The target, a putative acyl carrier protein from Christensenella: MFEKIVSILQEYSGEDKSLIVPEARLTADLGLNSLDVISIVVAFEDEFGVEISNEDLRTFQRVSDIEAYLEQHAARR

The starting antibody Fv: VH: EVKLQESGGGLVQPGGSLKLSCATSGFTFSDYRMYWVRQTPEKRLEWVAYINTDGSFTYYPDTVKGRFTISRDNAKNTLYLQMSRLKSEDTAMYYCARIGRGFRGDYWGQGTTVTVSS VL: DIVLTQSPSSLSASLGDTITITCHASQNIYILLSWYQQKPGNIPKLLIYKASNLETGVPSRFSGSGSGTGFTLTISSLQPEDIATYYCQQLYKKPKTFGGGTKLEIK

Computed backbone of the complex, before any changes:
Amino acid sequence: MFEKIVSILQEYSGEDKSLIVPEARLTADLGLNSLDVISIVVAFEDEFGVEISNEDLRTFQRVSDIEAYLEQHAARR
Amino acid sequence: EVKLQESGGGLVQPGGSLKLSCATSGFTFSDYRMYWVRQTPEKRLEWVAYINTDGSFTYYPDTVKGRFTISRDNAKNTLYLQMSRLKSEDTAMYYCARIGRGFRGDYWGQGTTVTVSS
Amino acid sequence: DIVLTQSPSSLSASLGDTITITCHASQNIYILLSWYQQKPGNIPKLLIYKASNLETGVPSRFSGSGSGTGFTLTISSLQPEDIATYYCQQLYKKPKTFGGGTKLEIK
């Protein structure tokens, strides 16, 4: 799971995979603006078969927030 | 060079079945999400089946749900579409497509024709 | 499903003209819209991704704009090779639907 999350985040941030760590902040550390985040969320929905509400999207500040969310919601499979 | 080649199309009667194949080369197939899109005789484009990188998640619009099954064999770099209970409205050119990373351009194959006639 | 409505469904223009094609989405799709060109006898080819970004190798006379529900493809200085049908596609929600197409002819 984490490796796929890093791969998707690298596609949109352009950062080296070594900088995409669980504690990295999406905006401050990875430089992702709000449109980038929406695009990335769609990619996560498509890869992990989940739907992510705008309310839940707003809770994502770090890479680890995404991982925790996907582990909880994708695990229903 | 990225290459997608569909095969398995043909003429079938309503209620029949077909299995389409899409042989791929020139990229790491297992890294890419894939879909099937069809173009009707009226030239409308319809997204008909989707599969993620490892096949753990698939999606179908209501028009084909329960009749079509997308699958992939990452060891053989091949995408499949099993079509069952075919209807005349399923007549189309069927393309396999590799979803572009970062929402950049998809790569489409040349297509294979499916004709369902009574 | 998100419905994309293209306008016009067809148009005829002269070489050198500037034309616009619109695509209206039934709900907010942000900027997750692509434009495709399908020349007669060919498969669709991506022109524009994320509403306004030109795909590699696409002439700069093609441009895209819009966000939310309203999007425009503009083709300036029309060339004979621009004879095609143009489609929009939304990438926001599954199924990733297409518009009905706009057929461009050159007088």
């Amino acid at each position: 799971m984490f490796e796929k999350i890093v791969s998707i985040l690298q596609e949109y941030s352009g950062e080296d995979k070594s900088l995409i760590v669980p504690e990295a902040r999406l905006t401050a550390d990875l430089g992702l603006n709000s449109l980038d985040v929406i695009s990335i969320v769609v990619a996560f929905e498509d890869e992990f078969g989940v739907e992510i509400s705008n309310e839940d999207l707003r809770t994502f500040q770090r890479v680890s927030d995404i991982e925790a969310y996907l582990e909880q919601h994708a695990a229903r499979r | 060079e990225v290459k997608l080649q569909e095969s398995g199309g043909g003429l079938v009667q309503p209620g029949g079945s077909l299995k389409l194949s899409c042989a791929t080369s020139g990229f790491t197939f297992s890294d890419y999400r894939m879909y099937w899109v069809r173009q009707t005789p009226e030239k409308r484009l319809e997204w008909v089946a989707y599969i993620n990188t490892d096949g753990s998640f698939t999606y179908y619009p209501d028009t084909v749900k329960g009749r079509f099954t997308i699958s992939r064999d990452n060891a053989k770099n091949t995408l499949y579409l099993q079509m069952s209970r075919l209807k005349s409205e399923d007549t189309a050119m069927y393309y396999c497509a590799r979803i572009g990373r970062g929402f950049r351009g998809d790569y489409w194959g040349q297509g294979t024709t499916v004709t369902v006639s009574s | 499903d998100i419905v994309l409505t293209q306008s016009p469904s067809s148009l005829s223009a002269s070489l050198g003209d500037t034309i616009t094609i619109t695509c209206h989405a039934s709900q907010n799709i942000y900027i997750l819209l692509s434009w495709y060109q399908q020349k007669p006898g060919n498969i669709p080819k991506l022109l524009i991704y994320k509403a306004s970004n030109l795909e590699t190798g696409v002439p700069s006379r093609f441009s895209g704009s819009g966000s939310g529900t309203g999007f425009t493809l503009t083709i300036s200085s029309l060339q004979p090779e621009d004879i095609a049908t143009y489609y929009c596609q939304q990438l926001y929600k599954k199924p990733k639907t297409f518009g009905g197409g706009t057929k461009l002819e050159i007088k």

Antibody residues are marked HC (heavy chain) or LC (light chain), and numbering runs sequentially along each chain rather than by an antibody scheme. All structures are models, and all effects on binding are computed from them, not measured.

The site is largely helical and acidic. Target E45, D46 and E47 form a negative cluster at the end of a helix, just ahead of a loop containing G49. In the starting model, LC K93 forms a salt bridge with target E45, while LC K94 and LC K96 pair with target D46. CDR-H2 lies against target D46, E47 and G49. Elsewhere, CDR-H3 reaches target E11 and Y12, and light-chain side chains cover the hydrophobic target residues I38 and V42.

## Mutant 1: HC R33S

HC R33S, in CDR-H1, leaves predicted binding essentially unchanged. The arginine only grazes target A43, D46 and E47, and serine keeps a marginal contact with E47. Hydrogen bonds from the backbones of HC T53 and HC G102 disappear, while HC R101 gains contact with target I8. A positive charge that merely sits near the acidic cluster seems to add little. The starting design remains the current lead.

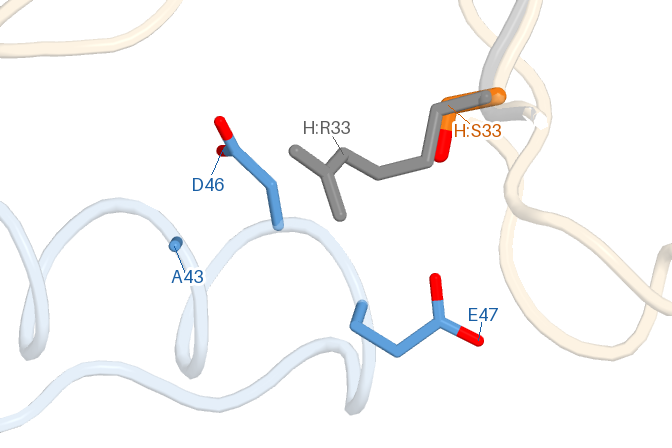
HC R33S beside target A43, D46 and E47, with the old side chain in gray, the new one in orange and target residues in blue. Only one of the repeated predictions is pictured each time, with dashes for its possible hydrogen bonds; the discussion ignores those that don't recur across predictions.

## Mutant 2: HC F57Y

With HC F57Y in CDR-H2, the antibody is predicted to bind about as well as before, and the substitution is not kept. Phenylalanine rests against target G49, where the lack of a side chain lets a flat ring approach the backbone. Tyrosine preserves this contact and also meets target D46, although the HC T53 backbone loses its hydrogen bond to target E47. The added hydroxyl appears to be tolerated without helping.

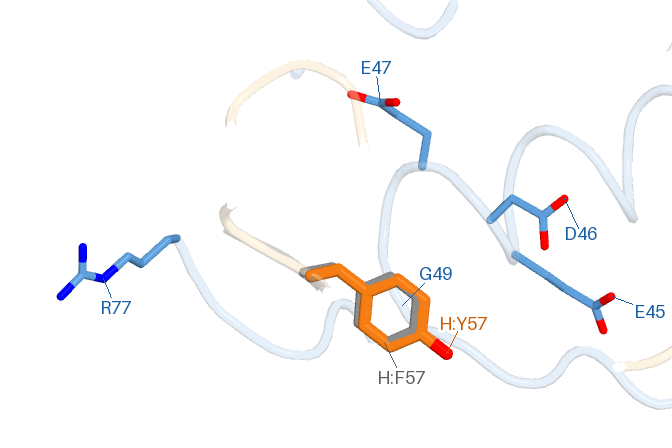
HC F57Y with target D46, E47 and G49.

## Mutant 3: LC K94R

LC K94R, in CDR-L3, is predicted to stabilize the complex, and this mutant becomes the current lead. Both side chains form a salt bridge with target D46, but arginine also donates a hydrogen bond to the backbone of target E45. Its broad guanidinium group can readily engage a carboxylate and a backbone carbonyl together, a plausible source of the gain.

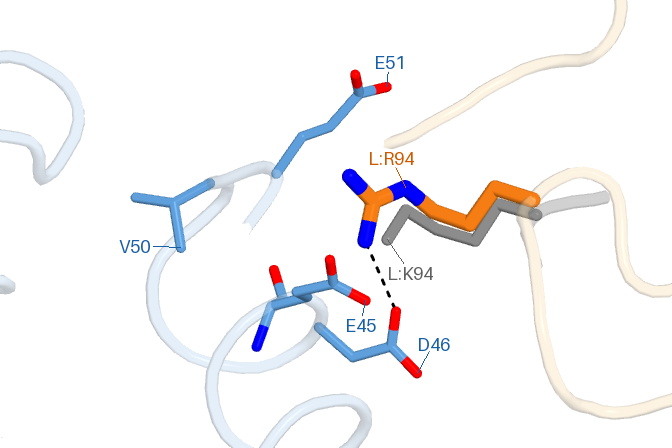
LC K94R with target E45, D46, V50 and E51.

## Mutant 4: LC K96R

Predicted binding is weaker with LC K96R, the same exchange two residues along CDR-L3, so lysine stays. Either residue makes a salt bridge with target D46, and here arginine finds no additional partner. The contacts do not explain the loss, though the bulkier group may be harder to accommodate where LC R94 already engages the same aspartate.

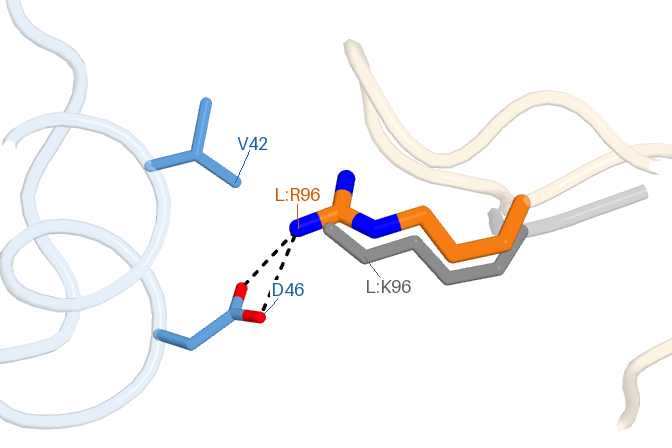
LC K96R near target V42 and D46.

## Mutant 5: HC R101P

In CDR-H3, HC R101P makes no appreciable difference to predicted binding and is set aside. Arginine lies against target E11 without forming a salt bridge, whereas proline hardly reaches it. Since proline removes the charge and restricts the backbone at no evident cost, this side-chain contact probably contributes little in the current lead.

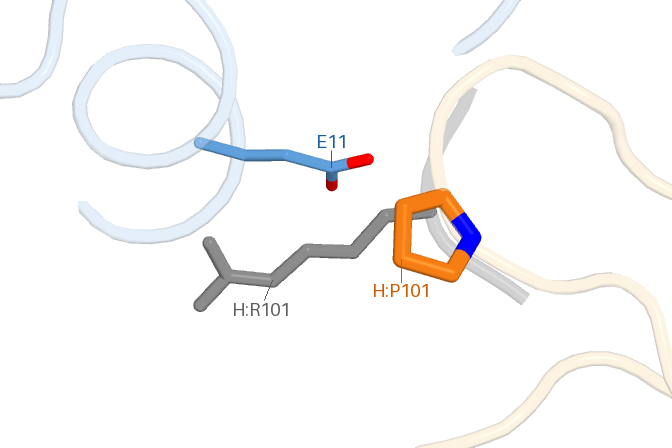
HC R101P beside target E11.

## Mutant 6: HC D106S

Predicted binding is unchanged by HC D106S, also in CDR-H3, and the current lead stands. Neither residue holds a lasting contact with the target. Elsewhere, LC Y30 and LC Y92 gain hydrogen bonds to target N54, and LC L32 meets target S39, without a net benefit. Removing a negative charge can help against an acidic surface, but this one may be too distant to matter.

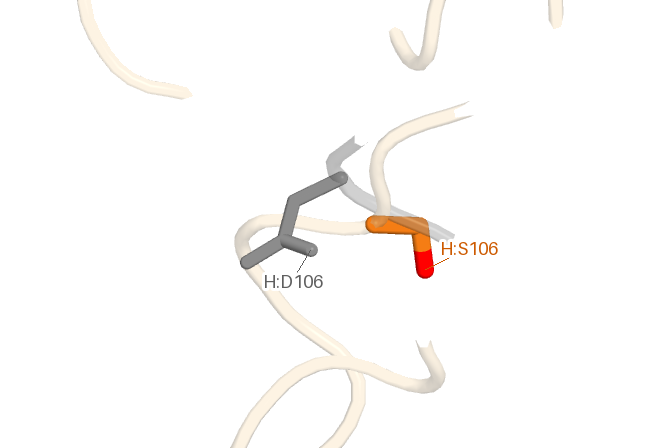
HC D106S, with no target residue close enough to be drawn.

## Mutant 7: HC F57P

HC F57P is predicted to destabilize the complex severely and is rejected. In the current lead, the phenyl ring covers target D46 and G49, while proline contacts E47 and G49 instead. HC N52 and HC T53 lose their packing against target E47, and HC T53 also loses a hydrogen bond to it. New packing by HC F103 and LC L32 does not compensate. Proline probably distorts CDR-H2 in addition to removing the aromatic surface.

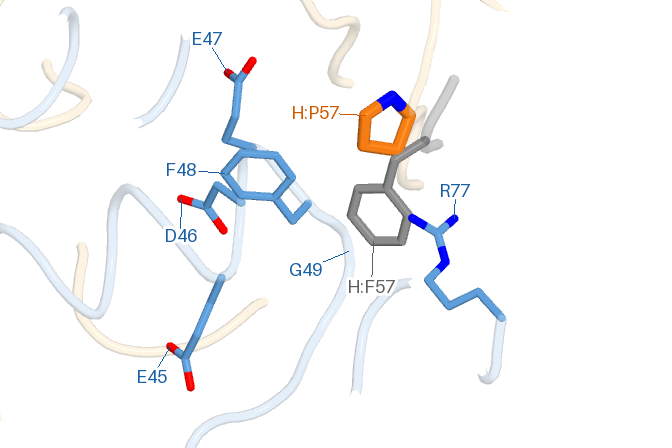
HC F57P alongside target residues E45 to G49 and R77.

## Mutant 8: LC R94A

The LC R94A mutant is predicted to bind worse, so arginine is retained. Alanine makes no lasting contact with the target, giving up both the salt bridge to D46 and the hydrogen bond to the E45 backbone. No other contacts change, which suggests that the loss comes directly from removing the long, positively charged side chain.

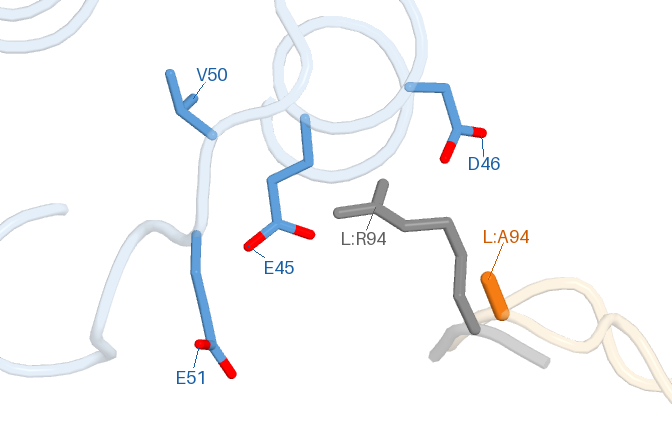
LC R94A facing target E45, D46, V50 and E51.

## Mutant 9: HC Y50H

Predicted binding is improved by HC Y50H in CDR-H2, which joins LC K94R in the current lead. Like tyrosine, histidine sits against target D46 and hydrogen-bonds to its backbone, so the direct contacts do not account for the gain. The differences lie elsewhere: HC R33 now presses against target E47, and LC Y92 against target I38. The smaller ring may let its neighbors settle closer while still doing the same job.

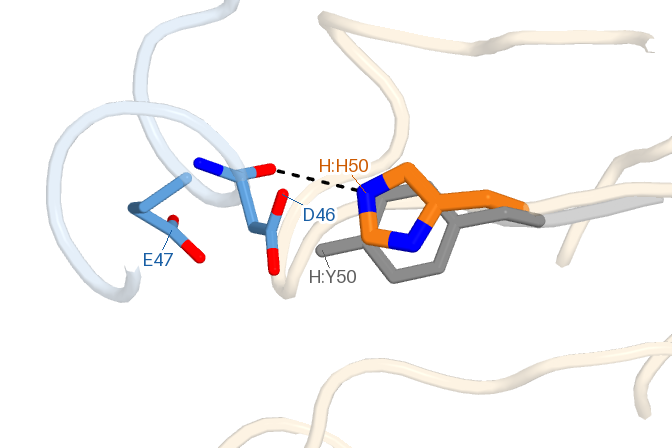
HC Y50H beside target D46 and E47.

## Mutant 10: LC R94K

The reversion LC R94K leaves predicted binding about the same, and the current lead keeps arginine. Lysine preserves the salt bridge with target D46 but loses the hydrogen bonds to the backbones of target E45 and V50, and LC Y92 slips off target I38. This qualifies mutant 3. With HC H50 present, arginine has no clear advantage, so the salt bridge looks like the more dependable contribution.

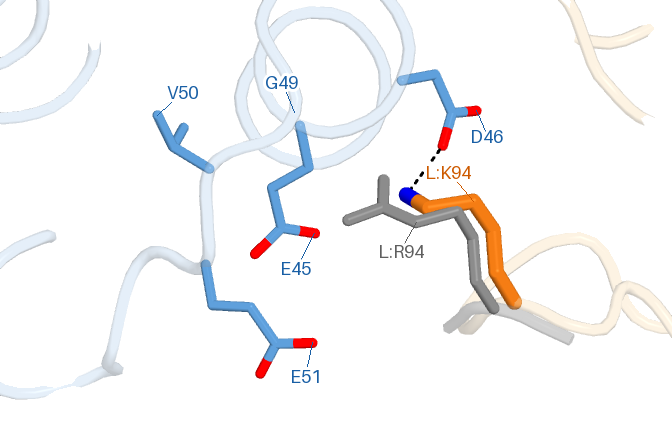
LC R94K with target E45, D46 and V50.

## Mutant 11: HC F57S

HC F57S reduces predicted binding and is dropped. Where phenylalanine covers target D46 and G49, serine only brushes the surface. The hydrogen bonds from HC H50 to the target D46 backbone and from LC R94 to the target E45 backbone also disappear, although LC Y30 gains one to target N54. The ring may therefore both supply packing and support the polar contacts around it.

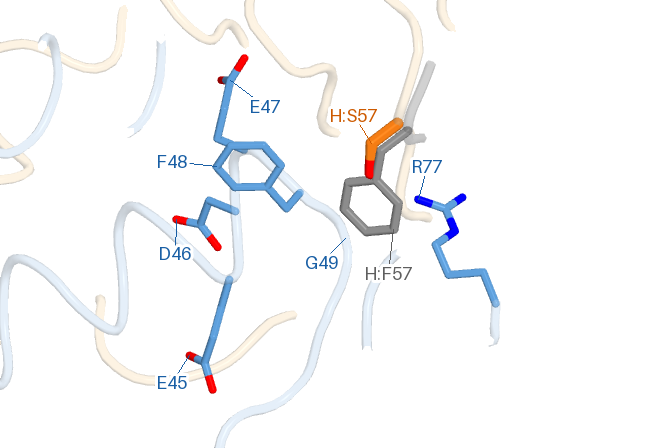
HC F57S near target residues E45 to G49 and R77.

## Mutant 12: HC T53S

HC T53S, in CDR-H2, is predicted neither to stabilize nor to destabilize the complex, and threonine stays. Serine still hydrogen-bonds to target E47 through both its backbone and its hydroxyl. Without the methyl group it no longer packs against that glutamate, and HC F103 loses contact with target A43. The hydrogen bonds appear to matter more here than the methyl does.

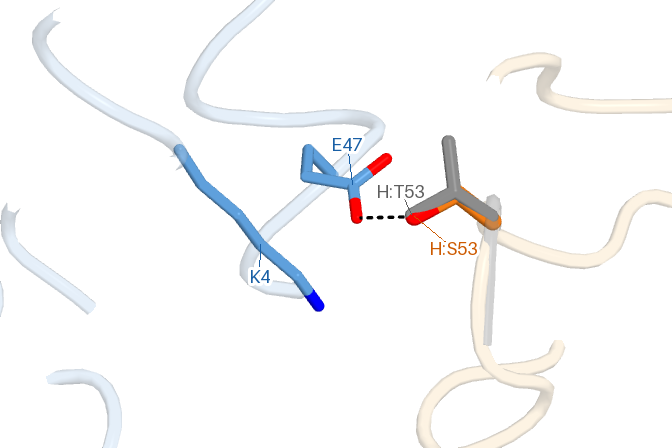
HC T53S with target K4 and E47.

## Mutant 13: HC F57P

Tried again, now alongside HC H50, HC F57P makes predicted binding far weaker and is discarded. Proline has only glancing contact with target D46 to G49. HC H50 loses its hydrogen bond to the target D46 backbone, and HC R33 no longer rests on target D46 and E47. HC N52 and HC Y59 find new hydrogen bonds to the target backbone, but these seem to reflect a rearranged loop that fits poorly. Proline costs more than serine, consistent with a backbone penalty on top of losing the ring.

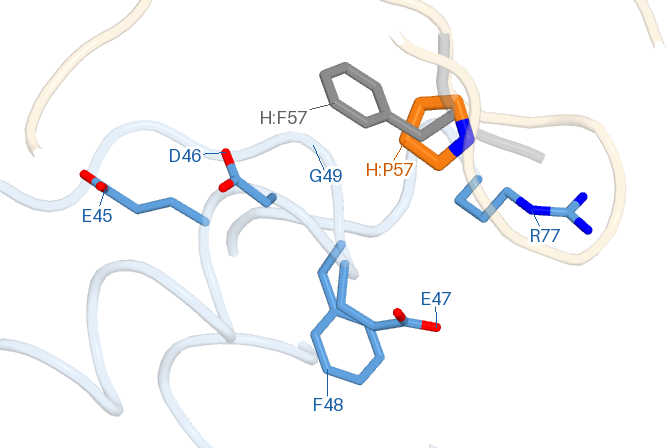
HC F57P with target D46, E47, F48 and G49.

## Mutant 14: LC L91V

Predicted binding holds steady with LC L91V in CDR-L3, which is not carried forward. Leucine and valine both make only marginal contact with target V42. Packing is lost between HC R33 and target E47, LC L32 and target V42, and LC Y92 and target I38, suggesting that none of these contacts is decisive.

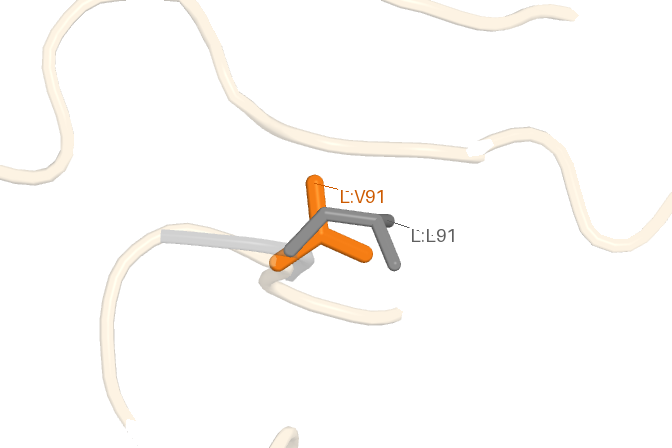
LC L91V, with no target residue near enough to appear.

## Mutant 15: HC T53W

With HC T53W, the antibody is predicted to bind worse, so the current lead stands. Tryptophan spreads across target K4, E47 and F48 but loses the hydrogen bonds to E47 that threonine and serine both make. HC D54 gives up its salt bridge with target K4, which instead bonds to the HC D31 backbone. Although HC D54 also escapes the like charge of target E47, this relief and the added packing apparently cannot replace the lost polar contacts.

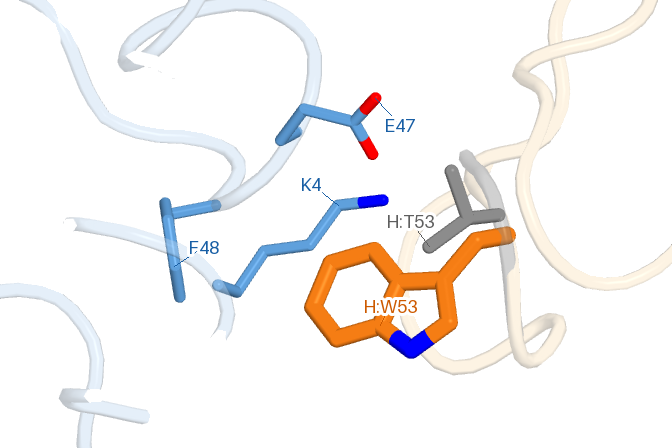
HC T53W beside target K4, E47 and F48.

## Mutant 16: HC Y35N

Predicted binding is stronger with HC Y35N in CDR-H1, and this mutant becomes the current lead. Tyrosine scarcely reaches target D46 and asparagine has no persistent target contact, so the effect is probably indirect. HC R101 gains a salt bridge with target E11, and LC Y30 and LC Y92 hydrogen-bond to target N54, while some packing against target V42 and A43 is lost. Removing bulk may let the loops reseat. The same N54 bonds bring no benefit in mutant 6, so they are unlikely to explain the gain alone.

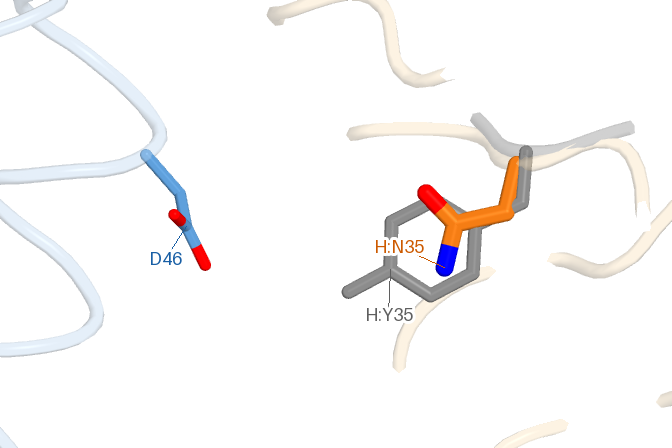
HC Y35N near target D46.

## Mutant 17: HC H50Y

The reversion HC H50Y is predicted to destabilize the complex, and histidine is kept. Both rings again contact target D46 and hydrogen-bond to its backbone. Tyrosine restores packing elsewhere against target V42 and A43, but HC R33 loses its packing on target D46 and E47, and the HC T53 backbone loses its bond to E47. As in mutant 9, the smaller ring seems to allow a closer fit around the acidic cluster.

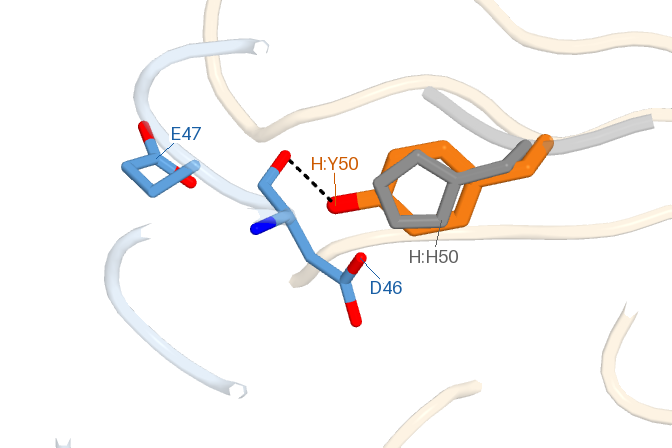
HC H50Y with target D46 and E47.

## The final design and what the target wants

The best design is mutant 16, which carries HC Y35N, HC Y50H and LC K94R and is predicted to bind far better than the starting antibody. Its interface is modelled with confidence.

Final sequence: VH: EVKLQESGGGLVQPGGSLKLSCATSGFTFSDYRMNWVRQTPEKRLEWVAHINTDGSFTYYPDTVKGRFTISRDNAKNTLYLQMSRLKSEDTAMYYCARIGRGFRGDYWGQGTTVTVSS VL: DIVLTQSPSSLSASLGDTITITCHASQNIYILLSWYQQKPGNIPKLLIYKASNLETGVPSRFSGSGSGTGFTLTISSLQPEDIATYYCQQLYKRPKTFGGGTKLEIK

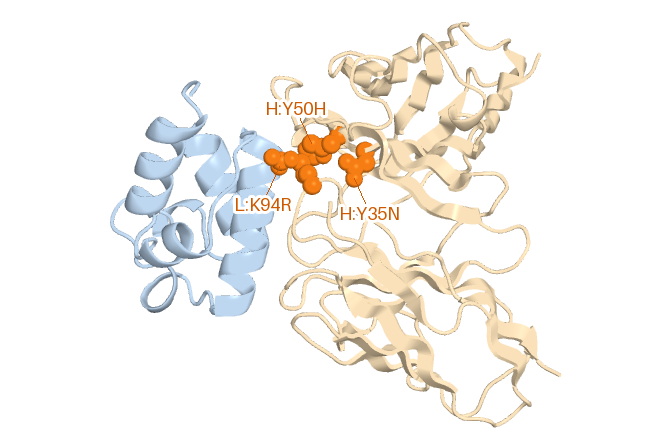
The whole final complex, with the target in pale blue, the antibody in pale orange and the side chains that differ from the start as orange spheres.

The predictions favor a binder organized around target E45, D46 and E47. CDR-L3 supplies positive charge through LC K93, LC R94 and LC K96. LC position 94 needs a long basic side chain, with arginine matching or exceeding lysine, whereas LC position 96 prefers lysine to arginine.

In CDR-H2, the predictions favor histidine over tyrosine at HC position 50, a small hydroxyl-bearing residue at HC position 53 to bond with target E47, and an aromatic ring at HC position 57 to cover target D46 and G49. At HC position 35, asparagine is preferred to tyrosine despite making no steady contact itself. Hydrophobic contacts with target I38, V42 and A43 come and go without tracking predicted binding.

The changes to avoid are stripping the basic side chain from LC position 94, crowding HC position 53 with a bulky residue, and removing the aromatic ring at HC position 57, above all by substituting proline.